# Reshaping a minibinder against a Bacillales amidase

The starting design is a helical minibinder of 81 residues that rests against a loop-rich surface of its target, N-acetylmuramoyl-L-alanine amidase from Bacillales. All structures and binding changes described here are computed predictions, not laboratory observations.

Target sequence, possibly one domain of the enzyme: MVAITEDFIPISNTNRPGTVLAPTHVTVHETANTDVGADAAMHADYVKGQDAQDRQVSWHYTVDDETIIQHLPNDEIGWHAGSEGNDQSVGIELCVNQNGNFAQTRAQAVELIQMLMSDLNVSLENVVTH

Starting binder sequence: RTPQEKVDAFLRRQAKIAIRFLRENGIALADKLEALLRASEGRSSDERIAIRVEIKEKMLAFLRASSPALRAAYLEFTKAN

Here is the predicted structure of the unmutated complex.
């Protein structure tokens, strides 16, 4: 069993649409932030903040080498992959911070993806990269 | 706009979209949500936001309990509005 920390975007926030997702896919992204300290906790703070609201971005999970943080329930829409991808997928962001162990991050991502495939009845062919 | 004003406007717009959808589909929940939206007008900013969050929560709970077809219809409705 993979350990997941829930740290949801407040329901009042403008990047939490409050519409229902019936997920058929999982979309995997990298954060593209290599800065030291750009880990899952930093991204949890970012996605709850004003910049993420202004840019209208949100996603379901961030994975680093130590933690997995969930920002949205699996049955809510996130804005991470354009209109079609958003309507069909749970979004995962993999941290690429310079001080992280990416091999360990990848191992955690595999555990999370397997859990989501089982819980959501998503086949491997519907786990896509962005 | 201040961050609080942006949130307030967003929640009001979402509430109006939800009410319109429910009415177009003959769903009685529209009356309750409209009464809540009206009750929020003229209150302090914090009180308006709290009431409008309640509307959002009630709509989300309704959608979770509704059919897949109705949920898909609402999702498409939000894109057009």

Binder helix 1 runs past target S12, T14 and P17 and reaches a target helix at Q50 and D54. Binder helix 3 hydrogen-bonds to the target backbone at I11 and R16 and meets the acidic target pair D75 and E76. Binder helix 4 covers target T19, V20, I77 and D87.

Each trial makes a replacement in the current lead, meaning the best design so far, and is judged against it.

## Trial 1: T78S

What happens when serine replaces binder T78, a helix 4 residue that only grazes target T19?

Predicted binding is about the same, and the starting design remains the current lead. Serine keeps the faint contact with target T19, which suggests that threonine's extra methyl group contributes little here.

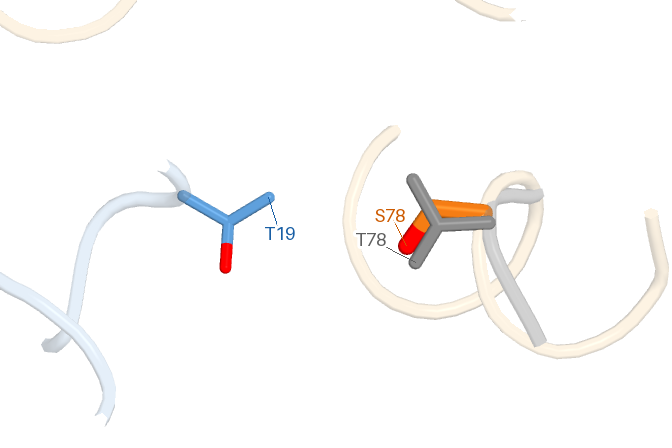
T78S beside target T19, with the old side chain in gray, the new one in orange and the target in blue. Here and below, any dashes link polar atoms that lie close in one sampled model; some don't hold up in repeat predictions, and the text doesn't count them.

## Trial 2: P3V

Binder P3, early in helix 1, rests against target Q50; how does valine fare in its place?

The predicted loss is large, so proline stays. The variant has no reliable modelled placement on the target. Proline's ring restricts the backbone and may help set the start of the helix in a way valine cannot.

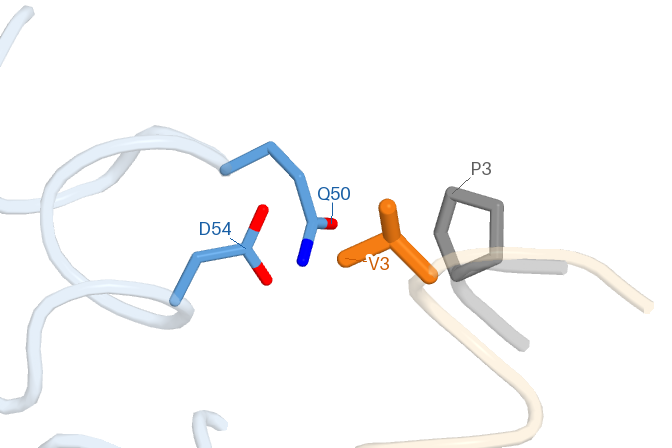
P3V laid onto the earlier design's pose, with target Q50 and D54.

## Trial 3: L63V

What comes of shortening binder L63, which leans from helix 3 onto target V20, to valine?

The modelled interaction gets weaker, and leucine is retained. Valine still meets target V20, so the contacts alone do not explain the loss. Its shorter reach or lower preference for helices may matter.

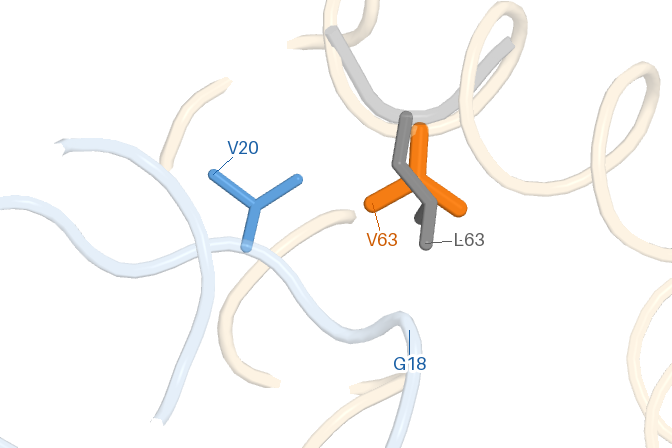
L63V with target G18 and V20.

## Trial 4: R52F

Binder R52 in helix 3 has no consistent contact with the target; what does phenylalanine do there?

The modelled interface improves, and R52F joins the current lead. Phenylalanine makes no lasting target contact either. Elsewhere, binder L75 gains packing against target T19, while binder V7 loosens from target S12. The benefit is probably indirect, perhaps a small adjustment in how the helices sit.

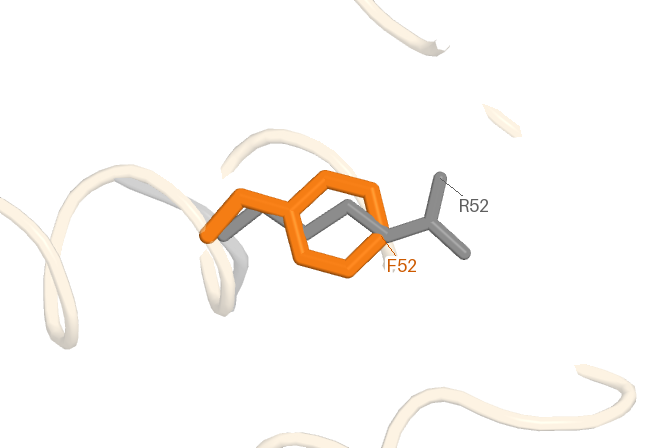
R52F, with no target residue near enough to be drawn.

## Trial 5: R64V

How does valine compare with binder R64, which extends from helix 3 to lie against target D75 and form salt bridges with target D75 and E76?

The variant is a far poorer predicted binder and is set aside. Valine only brushes target V20 and D75, and binder E57 takes over from V53 against target I11. The lost salt bridges are the likely cause, apparently outweighing any relief from removing a positive charge near target R16.

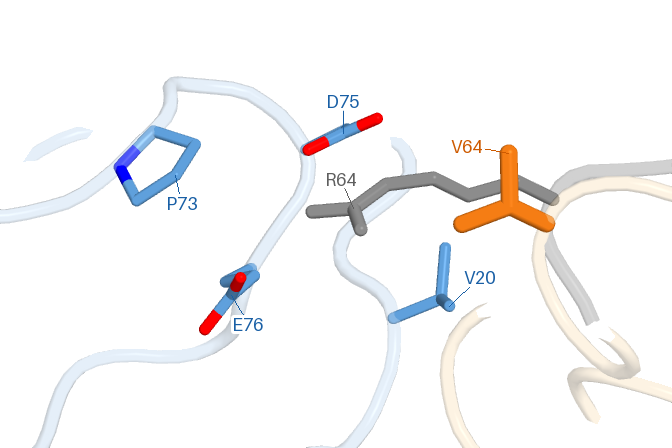
R64V with target V20, P73, D75 and E76.

## Trial 6: P3L

What if leucine takes the place of binder P3, the helix 1 contact with target Q50?

The modelled interface deteriorates sharply, leaving the current lead unchanged. Leucine still lies against target Q50, although binder R64 loses its packing on target D75. Touching target Q50 is evidently not enough, which fits a role for proline in shaping the backbone.

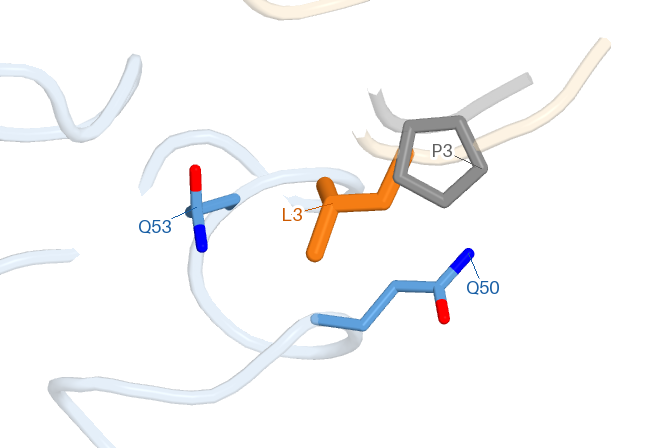
P3L with target Q50 and Q53.

## Trial 7: L60Y

Binder L60 in helix 3 nestles against target G18 and E76; what follows when it becomes tyrosine?

A large predicted loss follows, and leucine is kept. The binder adopts a different pose, with tyrosine hydrogen-bonding to target E30 and contacting target T34 and V96. The bulky ring probably fits poorly in leucine's space, and new contacts elsewhere need not make up for the original arrangement.

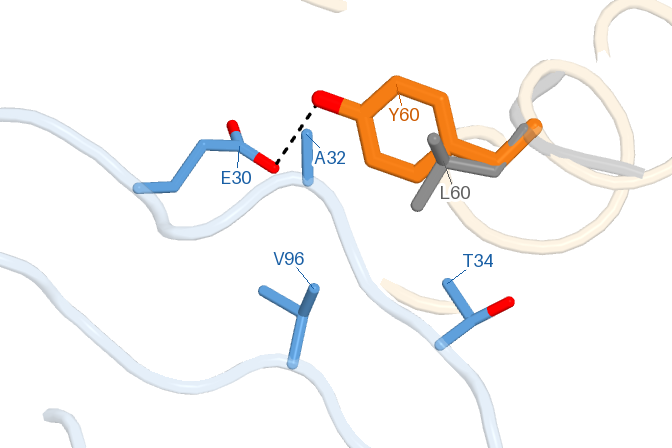
L60Y with target E30, A32, T34 and V96, the old binder laid onto the new pose.

## Trial 8: V53M

What is the effect of methionine at binder V53, where helix 3 meets target I11 and S12?

This is a poorer predicted binder, so valine stays. Methionine touches the same target residues, leaving no clear explanation in the contacts. Its extra length brings no new partner.

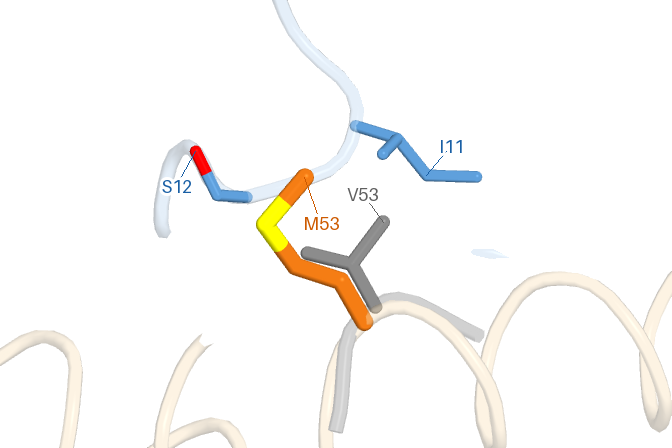
V53M with target I11 and S12.

## Trial 9: P3V

With R52F now in place, how does valine perform instead of binder P3, which sits against target Q50?

The modelled interaction gets much weaker, and the replacement is dropped. The binder sits differently, with valine against target V110, I113, Q114 and M117. That largely hydrophobic patch lies outside the original site, again suggesting that proline helps maintain the original pose.

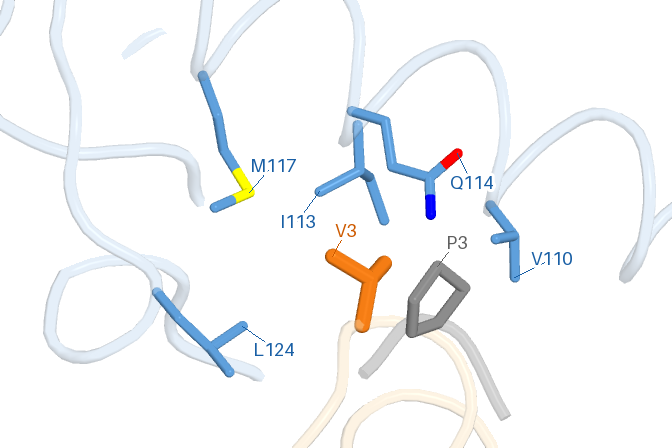
P3V with target V110, I113, Q114, M117 and L124, the old binder laid onto the new pose.

## Trial 10: V7K

Binder V7 in helix 1 now only skims target S12, T14 and Q53; what does lysine bring?

It brings a predicted gain, and V7K is carried forward alongside R52F. Lysine lightly touches the same residues and also target N13, while binder E57 displaces V53 as a packing partner of target I11. A flexible, charged side chain may suit these polar surroundings, but such faint contacts do not establish the cause.

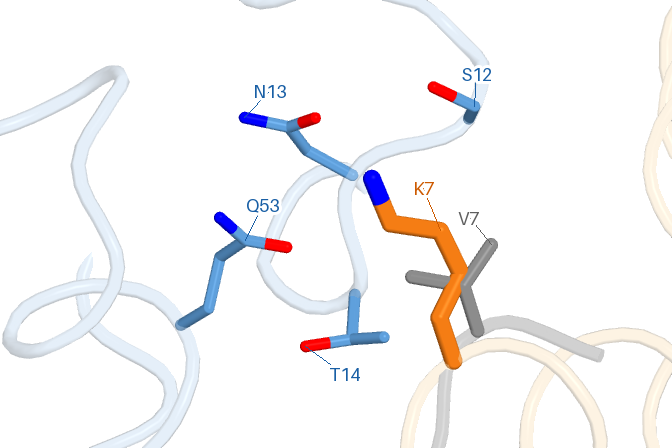
V7K with target S12, N13, T14 and Q53.

## Trial 11: V53Q

How does the design respond to glutamine at binder V53, whose helix 3 side chain now rests on target S12?

Predicted binding hardly moves, and the current lead keeps valine. Glutamine contacts target I11 and S12. Binder K7 gains a hydrogen bond to target N13, and binder K56 bonds to that residue's backbone. These additions may merely repay the cost of taking polar groups out of water.

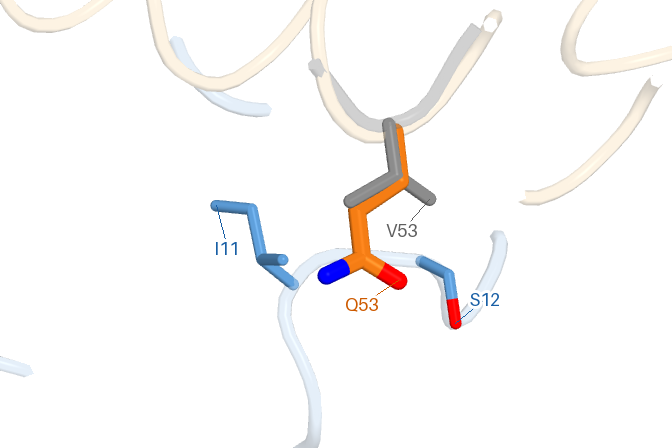
V53Q with target I11 and S12.

## Trial 12: K7T

Binder K7 in helix 1 brushes target S12, N13, T14 and Q53; what changes with threonine?

The modelled interaction holds about level, so lysine remains. Threonine keeps the light contacts except that with target N13, and binder V53 regains target I11. Neither a positive charge nor a long reach seems essential at this position.

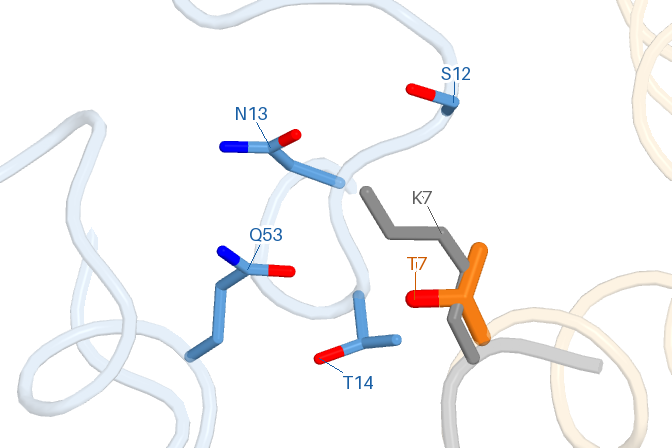
K7T with target S12, N13, T14 and Q53.

## Trial 13: K7S

What does serine do in place of binder K7, with its light touch on target S12, N13, T14 and Q53?

The modelled interface deteriorates, and serine is not adopted. It grazes the same target residues as threonine, while binder V53 and T78 gain packing on target I11 and T19, respectively. The contacts do not account for the loss, though serine may be too small for this spot.

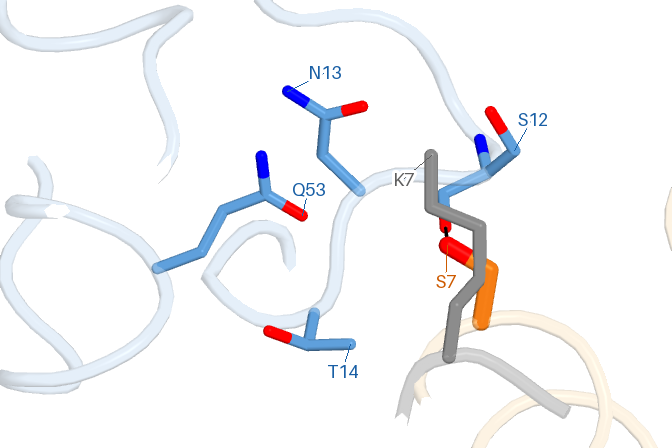
K7S with target S12, N13, T14 and Q53.

## Trial 14: Q14Y

Binder Q14 in helix 1 hydrogen-bonds to the backbone of target P17; how does tyrosine compare?

There is no clear predicted gain or loss, and glutamine stays. Tyrosine lies against target G18 and bonds to its backbone instead. Binder V53 also picks up packing on target I11, as does binder R64 on target E76. One way of holding this loop appears about as good as the other.

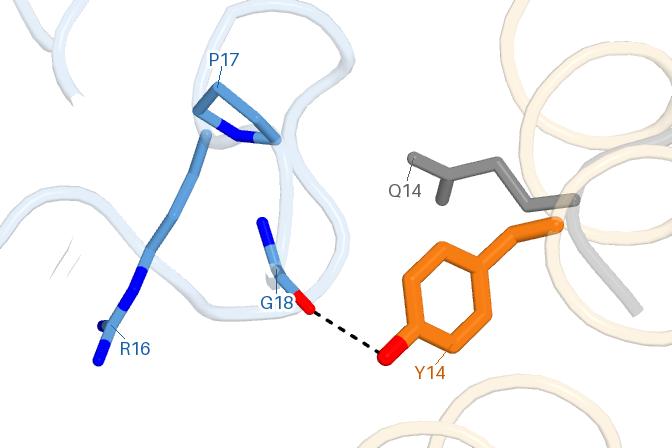
Q14Y with target R16, P17 and G18.

## Trial 15: K56Y

What results from putting tyrosine at binder K56, which reaches from helix 3 to lie along target I11 and hydrogen-bond to the backbone of target I11 and R16?

The result is a much poorer predicted binder, so lysine is retained. No dependable pose emerges for the variant. Lysine's slender chain and ammonium tip suit backbone carbonyl oxygens, and a rigid aromatic ring probably cannot reproduce that fit.

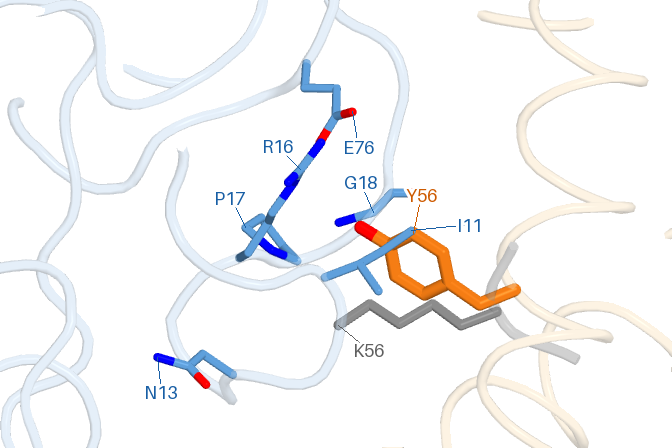
K56Y with target I11, N13, R16, P17, G18 and E76.

## Trial 16: K6Y

Binder K6 in helix 1 forms a salt bridge with target D54; what happens when it becomes tyrosine?

The variant is a comparable predicted binder, and the current lead stands. Tyrosine settles against target T14, while binder L11 loses its contact with target S12. Either the salt bridge contributes little or the new packing compensates for it.

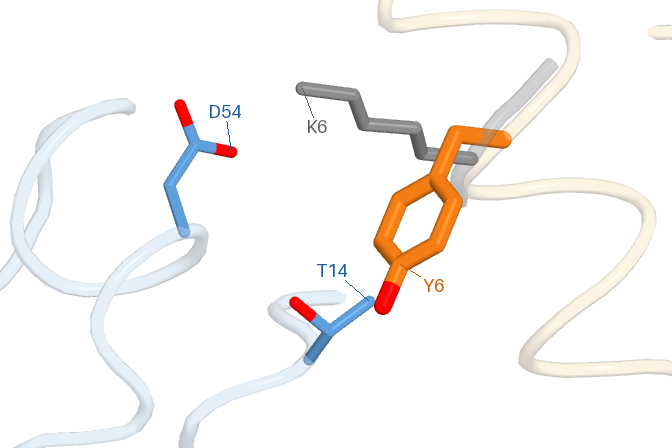
K6Y with target T14 and D54.

## Trial 17: F10L

How does leucine fare at binder F10, where helix 1 presses on target T14?

Modelled binding is essentially unchanged, and phenylalanine stays. Leucine still covers target T14, and binder K56 gains a hydrogen bond to the backbone of target N13. Binder L11 and L75 lose their packing on target S12 and T19, respectively. An aromatic ring seems unnecessary when another hydrophobic side chain makes the contact.

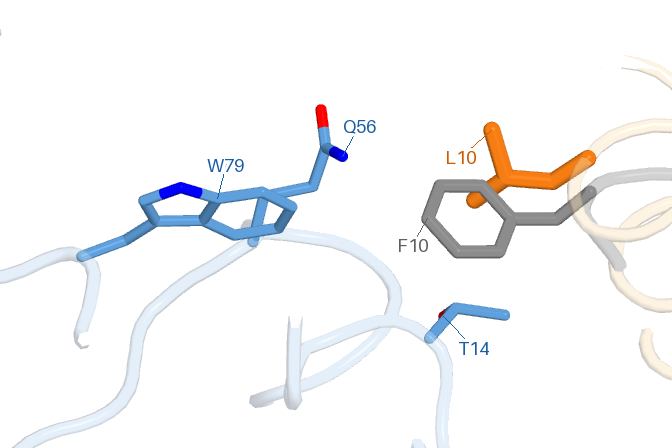
F10L with target T14, Q56 and W79.

## The final design

The best design overall carries R52F and V7K. It is a far better predicted binder than the starting design, and its interface is modelled with confidence.

Final binder sequence: RTPQEKKDAFLRRQAKIAIRFLRENGIALADKLEALLRASEGRSSDERIAIFVEIKEKMLAFLRASSPALRAAYLEFTKAN

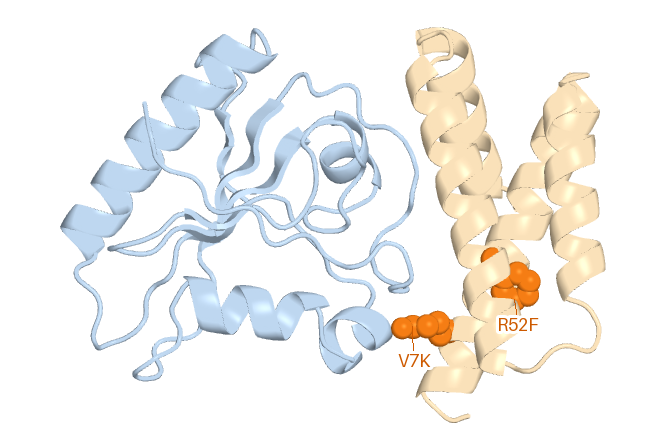
The final complex, with the target in pale blue, the binder in pale orange and the side chains from R52F and V7K as orange spheres.

## What does this target want from a binder?

The predictions favor a binder anchored through helix 3, with lysine at 56 to bond with the target's loop backbone, leucine at 60 against target E76, and arginine at 64 to pair with target D75 and E76. They also favor proline at binder position 3, beside target Q50. In helix 4, binder R71, Y74 and L75 supply packing and K79 forms a salt bridge with target D87, although no trial tests them.

Both predicted gains arise at binder positions with little direct contact: phenylalanine at 52 and lysine at 7, where threonine does about as well. The modelled binder also tolerates, one at a time, tyrosine at 6 or 14, leucine at 10, glutamine at 53 and serine at 78.

The predictions argue most strongly against tyrosine at binder position 56 or 60, valine at 64, and valine or leucine at 3. They also disfavor valine at 63, methionine at 53 and serine at 7. Added contacts alone are a poor guide here, since several variants gain them without any predicted benefit.